Tuning an antibody against a bacterial SecC motif-containing protein

The surface this antibody Fv covered on its target, a bacterial SecC motif-containing protein, spanned helices, strands and loops. It included an aromatic pocket, a neighbouring patch around a tryptophan, and a rim rich in charged residues.

Here is the target: MSACPCHSEKKYASCCEPFHAGQAWPETAEALMRSRYSAYVLRKIDYLLKTRHPRHQETKERENIEKWANAVVFYKLEILNCSQGKVQDKTGKVEFKAHYKLNGEDGLIHERSRFKRYQGHWSYWDGEMLN

And here is the starting antibody: VH: QVQLVESGGGVVQPGRSLRLSCAASGFPVLPEDMHWVRQAPGKGLEWVAVIEPFNIDKYYTDSVKGRFTISRDNSKNTLYLQMNTLRAEDTAVYYCARDNNLGFGLSRRGMDVWGKGTTVTVSS VL: DIQMTQSPSSLSASVGDRVTITCRASQSIGYNLNWYQQKPGKAPKLLIYAADSLQSGVPSRFSGSGSGTDFTLTISSLQPEDFATYYCQQYRGDPLTFGGGTKVEIK

Here is the predicted structure of the unmutated complex.
């Protein structure tokens, strides 16, 4: 019974697993963000591609995700702020810090991510790197 | 403050070598797409090279392949361009730039941080 | 390699004019196009990314449009500080390539 990698303090089976398994879609931007973080930790690459808004897709996107997943070990997620992104909203923002180890040294992704709906579902649009 | 500062430019004869440095502050260079872009006197911008996150892949414009090497030193947070077998047509202002990379290895969003440039003049 | 053809190479305009600069890719690049502004003696400045997304801090008189092979940068009402050279740049594939630039001059 593993805790969810997204640091929600829930078990994986009751948190992000239904989304990764295709049984449900995240109902909020925060839930989507957490599920994408967990997917990165667990190397659910197809989920990351599926939940990315197609407007910003690039030919090297799978390769780039794999480079990050192979190079770093994520160990902590902090959600700092959420702006909109509720069940009834069309857009949302989530500011977060994702902590990682690279070659034994600490690293940080501090991002304010934007989310928009694609075909009725929350999807990752783009973000502002704050570090 | 995020900042990039180039150095190492100068006047050199054809066939010689130079090493350009780009010191970064306010952000780590290792997880970023880092570029060299040059501009010959009175000409437009020409992309030269990129080093992708974690030093995994490097790409070069055709005219410099086999002569130039992009690299970075994580301990000094510094990007380099080693330029060998210099030619007159390599004369330019050389800029280093950070591509606005989304986290988790997602899309480039353009070069949003640039250095002031360093001038390389190759002449006999 | 993906070639970027920019037109016109130069133009003259007055303050307040609507200015349109075009950029054409030799093959489809989707939305993977950036626009930069460069003033003499200065480094380029990112204006637009992903064809139509305005970079933070860039005035709203700048806009981008297009997809595939044909792209446009528009300045809705030219200001004195907008006299500069403008470059498009594709990031669909390596090597990355810039257009030849469009110099916007005072009429």
């Amino acid at each position: 019974m593993s805790a969810c990698p997204c640091h929600s303090e829930k078990k994986y089976a009751s948190c992000c697993e239904p989304f990764h398994a295709g049984q449900a879609w995240p109902e909020t931007a925060e839930a989507l963000m957490r599920s994408r973080y967990s997917a990165y930790v667990l190397r659910k690459i197809d989920y990351l591609l599926k939940t990315r808004h197609p407007r910003h897709q690039e030919t090297k996107e799978r390769e780039n995700i794999e480079k990050w997943a192979n190079a770093v070990v994520f160990y902590k997620l902090e959600i700092l702020n959420c702006s909109q992104g509720k069940v009834q909203d069309k857009t949302g923002k989530v500011e977060f810090k994702a902590h990682y180890k690279l070659n034994g040294e600490d690293g940080l992704i501090h991002e304010r991510s934007r989310f928009k709906r694609y075909q009725g579902h929350w999807s990752y649009w783009d973000g502002e790197m704050l570090n | 403050q995020v900042q990039l500062v180039e150095s190492g430019g100068g006047v050199v004869q054809p066939g010689r070598s130079l090493r350009l440095s780009c010191a970064a502050s306010g952000f780590p260079v290792l997880p970023e797409d880092m570029h060299w872009v040059r501009q010959a006197p009175g000409k437009g911008l020409e992309w030269v090279a990129v080093i992708e996150p974690f030093n995994i892949d490097k790409y070069y414009t055709d005219s410099v392949k086999g002569r130039f090497t992009i690299s970075r030193d994580n301990s000094k947070n510094t990007l380099y361009l080693q330029m060998n077998t210099l030619r007159a047509e390599d004369t330019a202002v050389y800029y280093c730039a950070r591509d606005n990379n989304l986290g988790f290895g997602l899309s480039r969003r353009g070069m949003d941080v640039w250095g002031k440039g360093t001038t390389v003049t190759v002449s006999s | 390699d993906i070639q970027m053809t920019q037109s016109p190479s130069s133009l003259s305009a007055s303050v307040g004019d609507r200015v349109t600069i075009t950029c054409r890719a030799s093959q489809s690049i989707g939305y993977n196009l950036n626009w930069y502004q460069q003033k003499p003696g200065k480094a380029p400045k990112l204006l637009i990314y992903a064809a139509d997304s305005l970079q933070s801090g860039v005035p709203s008189r700048f806009s981008g449009s297009g997809s595939g092979t044909d792209f446009t940068l528009t300045i809705s009402s030219l200001q004195p500080e907008d006299f500069a050279t403008y470059y498009c740049q594709q990031y669909r594939g390596d090597p990355l390539t810039f257009g030849g630039g469009t110099k916007v001059e005072i009429k």

All structures and binding effects here were computed predictions, plausible but never measured. I'll mark heavy and light chain residues with H: and L:, numbered sequentially along each chain, and leave target residues unprefixed. Each trial changed the parent sequence, meaning the best design so far.

In the first trial, with tyrosine in place of H:Asp57 and aspartate in place of H:Leu106, predicted binding fell. The tyrosine, in CDR-H2, traded a salt bridge to Lys67 for packing. The aspartate, in CDR-H3, paired with Arg36 but left Ile65 and brought negative charge near Glu61, perhaps cancelling that gain.

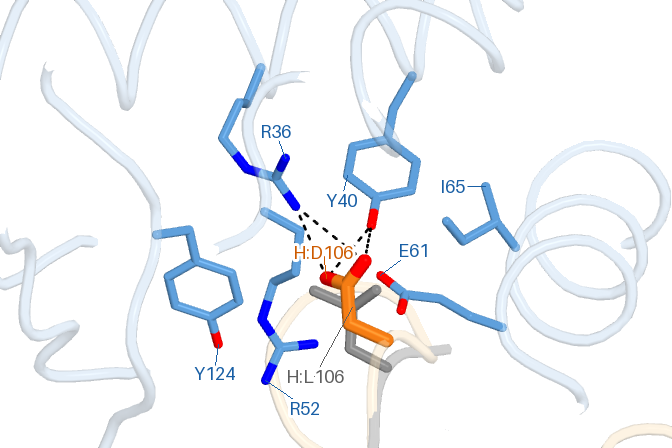
Aspartate in place of H:Leu106 near Arg36, Glu61 and Ile65, with the old side chain gray, the new orange and target residues blue. Throughout, dashed lines are the polar contacts of just the one model drawn; some don't hold up in repeat predictions, and the text doesn't count them.

Given phenylalanine in place of H:Ile56 and lysine in place of L:Asp52, the antibody was expected to bind far worse. The ring kept contact with Lys67 and reached Ala71. In CDR-L2, however, a salt bridge to Arg55 became a meeting of positive charges, a plausible penalty.

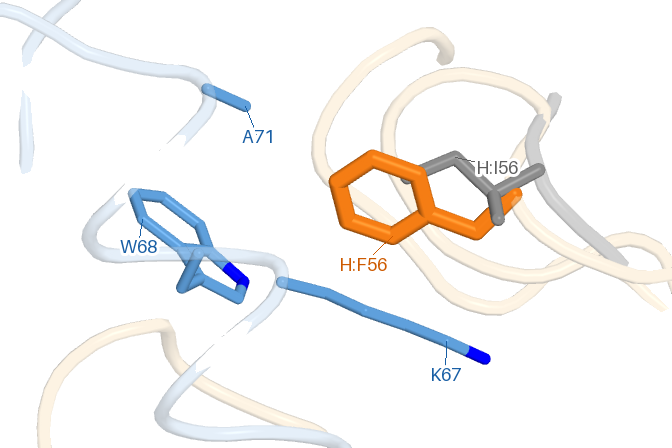
Phenylalanine in place of H:Ile56, beside Lys67, Trp68 and Ala71.

The variant with arginine in place of H:Asn101 and glutamate in place of L:Asp52 was predicted to perform worse than the parent sequence. The asparagine, in CDR-H3, had only grazed Met129, whereas arginine formed a salt bridge with Glu58. The glutamate still paired with Arg55, so the contacts did not explain the decline.

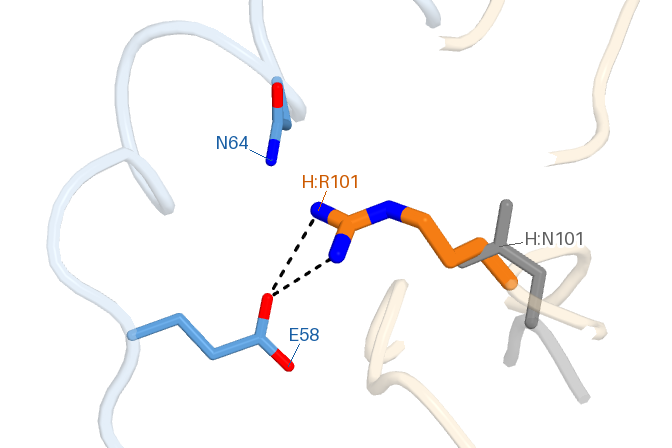
Arginine in place of H:Asn101, with Glu58 and Asn64.

With proline in place of H:Gly103 and asparagine in place of H:Ser107, modelled binding rose. The glycine's backbone hydrogen bond to Glu111 gave way to proline packing against Trp68, Ile109 and Met129. The asparagine dropped serine's hydrogen bond to Arg52 but bonded to Asn64 and made a backbone bond with Glu58. Proline may have filled nonpolar space and stiffened CDR-H3, though neither mutation was tested alone. Both entered the parent sequence.

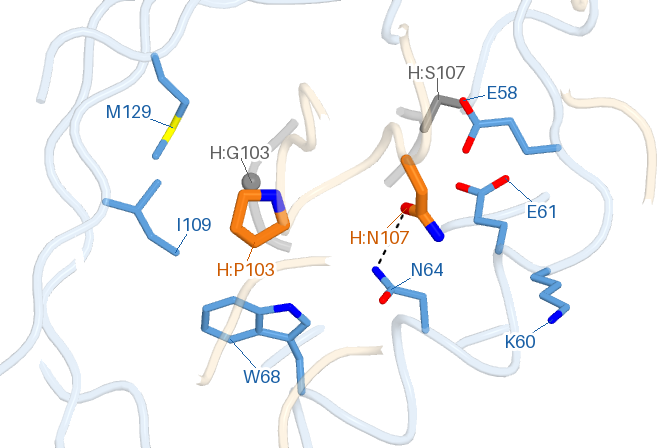
Proline in place of H:Gly103 and asparagine in place of H:Ser107, among Glu58, Asn64, Trp68, Ile109 and Met129.

Given glutamate in place of H:Asp57 and phenylalanine in place of H:Pro103, the antibody was predicted to bind less well. The longer acid lost Lys67. The new ring entered the pocket lined by Tyr37, Tyr40, Phe74 and Phe96, while its neighbour H:Phe104 lost Phe74, suggesting that the rings competed for room.

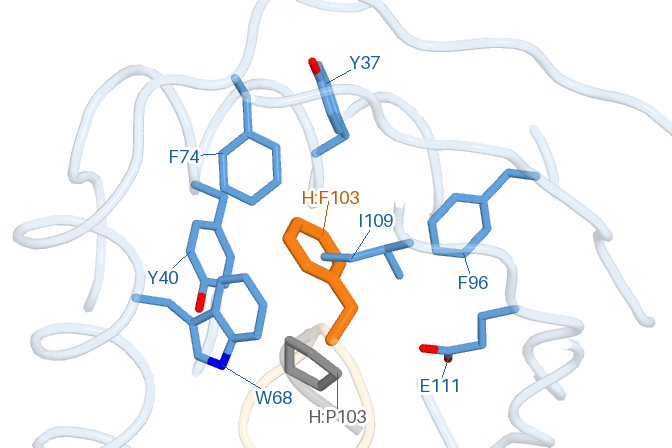
Phenylalanine in place of H:Pro103, with Tyr37, Tyr40, Phe74 and Phe96.

A variant carrying tryptophan in place of H:Tyr59 and leucine in place of H:Phe104 fell below the parent sequence in the predictions. Tryptophan, in CDR-H2, lost tyrosine's hydrogen bond to Lys60. Leucine stayed in the pocket but no longer reached Tyr37, Ala98 or Ile109, and probably filled it less completely.

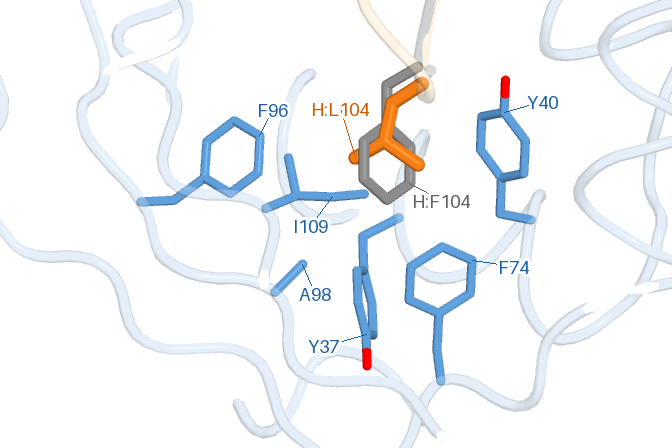
Leucine in place of H:Phe104, among Tyr37, Tyr40, Phe74, Phe96, Ala98 and Ile109.

With glycine in place of H:Phe54 and threonine in place of L:Asp52, computed binding dropped sharply. The CDR-H2 ring had covered Lys67, Trp68, Ala71, Val72 and the target's Leu102, while glycine merely brushed Asn103. Threonine reduced the Arg55 salt bridge to a hydrogen bond. The whole antibody shifted, perhaps because both footholds had weakened.

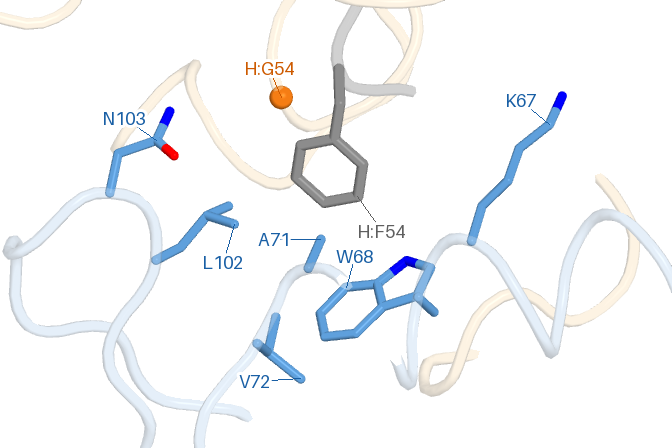
Glycine in place of H:Phe54, facing the target's Trp68, Ala71, Val72 and Leu102.

Once it had serine in place of H:Gly105 and glycine in place of H:Asn107, the antibody was expected to bind worse. Position 105, previously in only glancing contact, gained a backbone hydrogen bond to Arg52. Position 107 lost its bonds to Glu58 and Asn64, which may have mattered more.

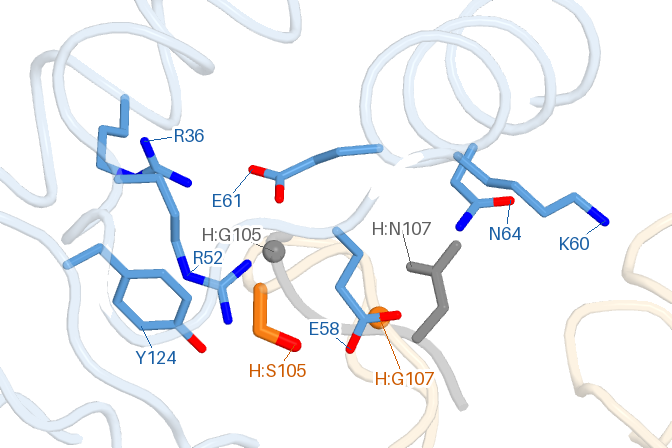
Serine in place of H:Gly105 and glycine in place of H:Asn107, near Arg52, Glu58 and Asn64.

The variant with aspartate in place of H:Pro53 and threonine in place of H:Ile56 was predicted to fare far worse than the parent sequence. Proline had skimmed Asn64 and Lys67, and isoleucine had rested against Lys67. Neither polar replacement held a lasting contact. Removing proline may also have loosened the loop beside H:Phe54.

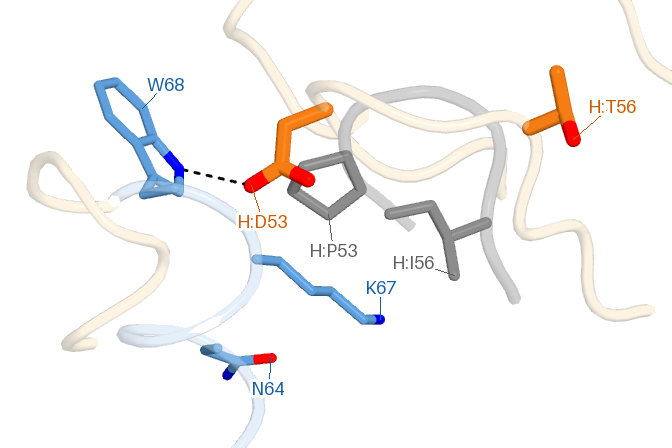
Aspartate in place of H:Pro53 and threonine in place of H:Ile56, with Asn64, Lys67 and Trp68.

With glutamine in place of H:Asn100 and tyrosine in place of H:Asn107, predicted binding increased. The longer glutamine reached Met129 from a CDR-H3 position that had lacked a stable contact. Tyrosine kept the backbone bond to Glu58 and lay against Glu58, Lys60 and Asn64, while H:Asn101 took over hydrogen bonding to Asn64. A broad ring plausibly suited the carbon stretches of those polar side chains, but the credit belonged to the pair. Both were carried forward.

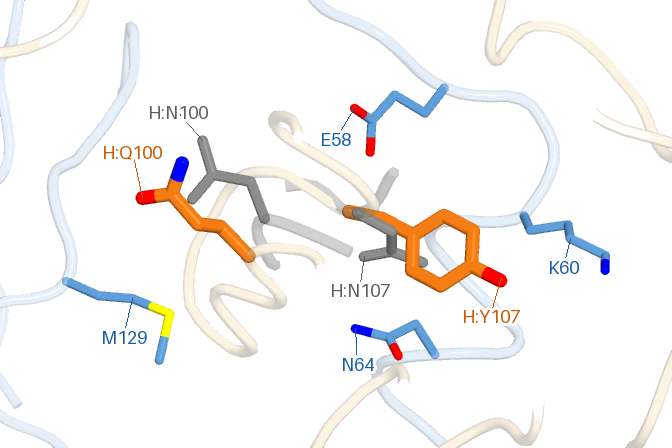
Tyrosine in place of H:Asn107 and glutamine in place of H:Asn100, with Glu58, Lys60, Asn64 and Met129.

Given glutamate in place of H:Asp57 and isoleucine in place of H:Arg108, this new parent sequence was expected to bind worse. Isoleucine removed a CDR-H3 positive charge near Lys60 and made a backbone bond to Glu58. But glutamate again lost Lys67, suggesting that this salt bridge depended on length as well as charge.

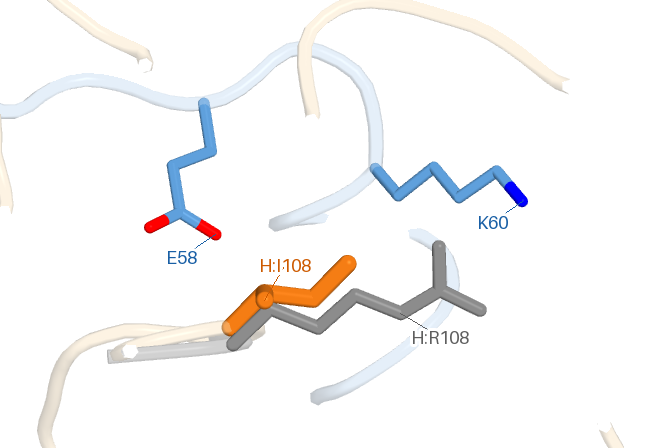
Isoleucine in place of H:Arg108, beside Glu58 and Lys60.

In the predictions, the variant with methionine in place of H:Phe54 and arginine in place of H:Ile56 trailed the parent sequence by a wide margin. Methionine retained Trp68, Ala71 and the target's Leu102 but lost Lys67 and Val72, probably covering the patch less well than a flat ring. Arginine lay against Lys67 as isoleucine had, though its charge may have been unwelcome.

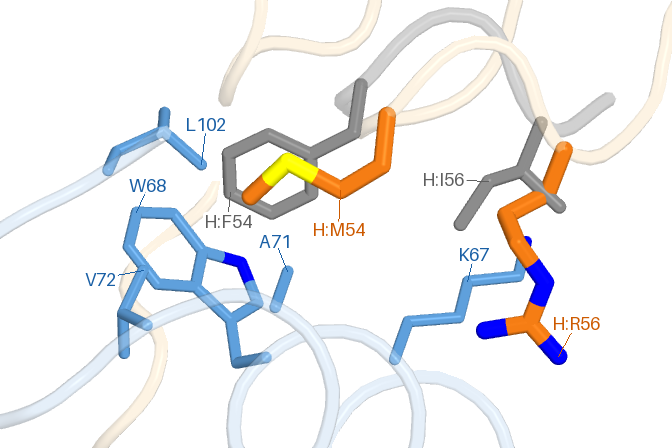
Methionine in place of H:Phe54 and arginine in place of H:Ile56, near Lys67, Trp68, Ala71 and Val72.

With methionine in place of H:Phe104 and aspartate in place of H:Gly105, modelled binding declined. Methionine kept Tyr37 and Tyr40 but lost Met33, Phe74, Phe96, Ala98 and Ile109. Aspartate preserved the backbone bond to Arg52 and added salt bridges to Arg36 and Arg52, while sitting near the like-charged Glu61. Those bridges apparently could not offset the costs.

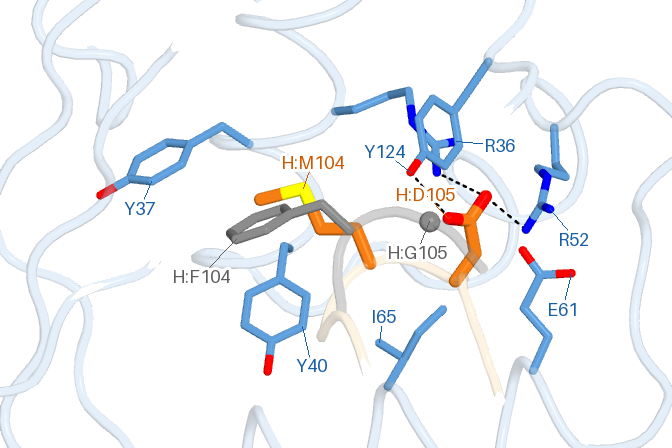
Methionine in place of H:Phe104 and aspartate in place of H:Gly105, among Arg36, Tyr37, Tyr40, Arg52 and Glu61.

Given glutamate in place of H:Arg109 and asparagine in place of L:Tyr49, the antibody was predicted to bind more weakly. The CDR-H3 arginine had hydrogen bonded to the backbone of Gly127, and the framework tyrosine to Asp126. Both replacements lost touch with that strand, possibly because they were too short.

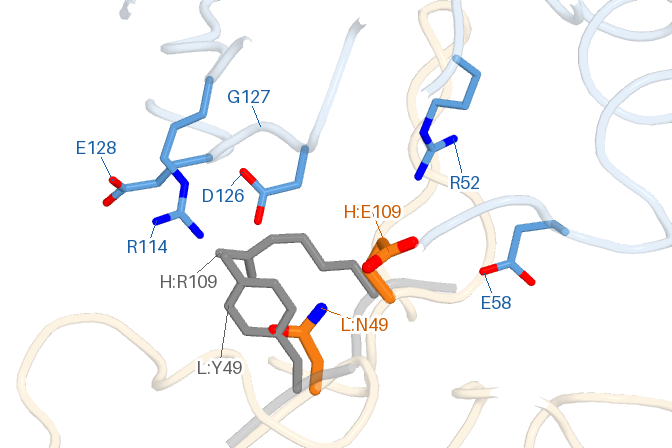
Glutamate in place of H:Arg109 and asparagine in place of L:Tyr49, near Asp126, Gly127 and Glu128.

The variant with valine in place of H:Asn101 and leucine in place of L:Arg92 was computed to perform far below the parent sequence. Valine, lacking a polar side chain, lost the hydrogen bond to Asn64. Leucine, in CDR-L3, gave up packing and a backbone bond with Thr59, and H:Tyr107 slipped off Lys60. Together these losses probably loosened the hold on the rim.

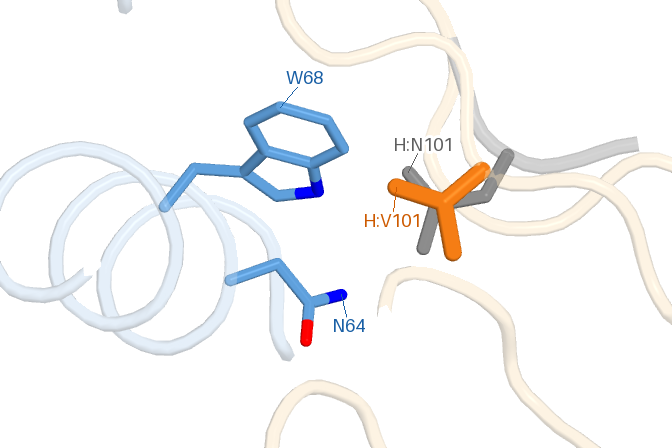
Valine in place of H:Asn101, with Asn64 and Trp68.

With threonine in place of H:Asp57 and valine in place of H:Gly105, expected binding fell. Neutral threonine could not keep the Lys67 salt bridge. Valine lost glycine's backbone bond to Arg52, and H:Asn101 lost its bond to Asn64, perhaps because the branched side chain disturbed the loop.

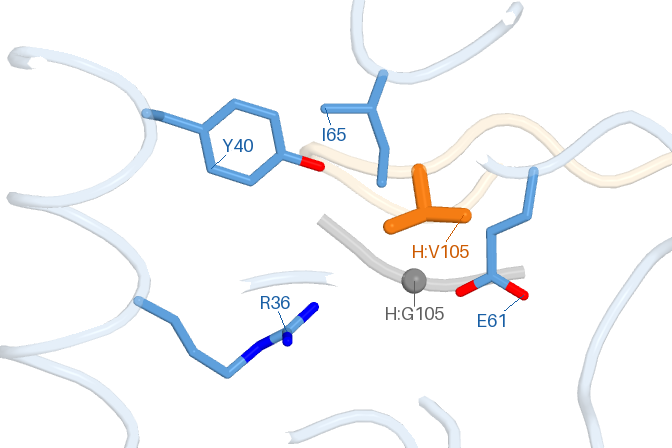
Valine in place of H:Gly105 near Arg36, Tyr40, Glu61 and Ile65, with the old binder laid onto the new pose.

The best design overall therefore differed from the start by H:Gln100, H:Pro103 and H:Tyr107, all in CDR-H3. It was predicted to bind better than the starting antibody, with a confidently modelled interface.

Here is its sequence: VH: QVQLVESGGGVVQPGRSLRLSCAASGFPVLPEDMHWVRQAPGKGLEWVAVIEPFNIDKYYTDSVKGRFTISRDNSKNTLYLQMNTLRAEDTAVYYCARDQNLPFGLYRRGMDVWGKGTTVTVSS VL: DIQMTQSPSSLSASVGDRVTITCRASQSIGYNLNWYQQKPGKAPKLLIYAADSLQSGVPSRFSGSGSGTDFTLTISSLQPEDFATYYCQQYRGDPLTFGGGTKVEIK

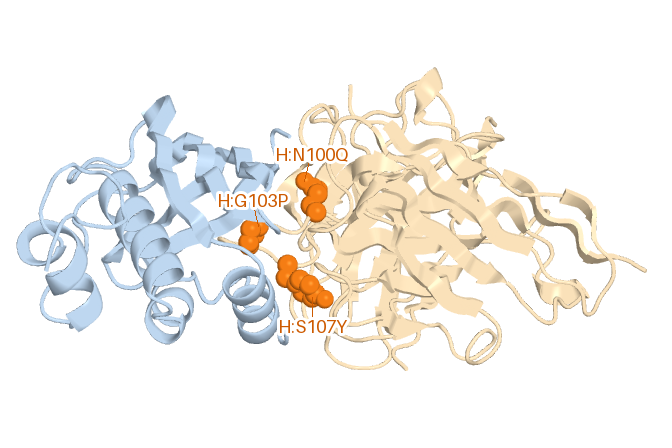
The whole final complex, with the target pale blue, the binder pale orange and side chains that differ from the start as orange spheres.

So what did this target want? Mutations always came in pairs, so each lesson is an inference. The predictions favored phenylalanine at H:104 in the aromatic pocket and at H:54 on the Trp68 patch, with H:Pro53 and H:Ile56 alongside. In CDR-H3 they favored compact proline at H:103, glycine at H:105, nonpolar leucine at H:106, glutamine reaching Met129 from H:100, and tyrosine along the rim at H:107.

Around that core, they favored short acids at H:57 and L:52, facing Lys67 and Arg55, and the hydrogen bonds of H:Tyr59, H:Asn101, H:Arg109, L:Tyr49 and L:Arg92. They argued against replacing either phenylalanine with a nonaromatic residue, crowding another ring into the pocket, or putting like charges near Arg55 or Glu61. Even a new salt bridge was no guarantee of better predicted binding.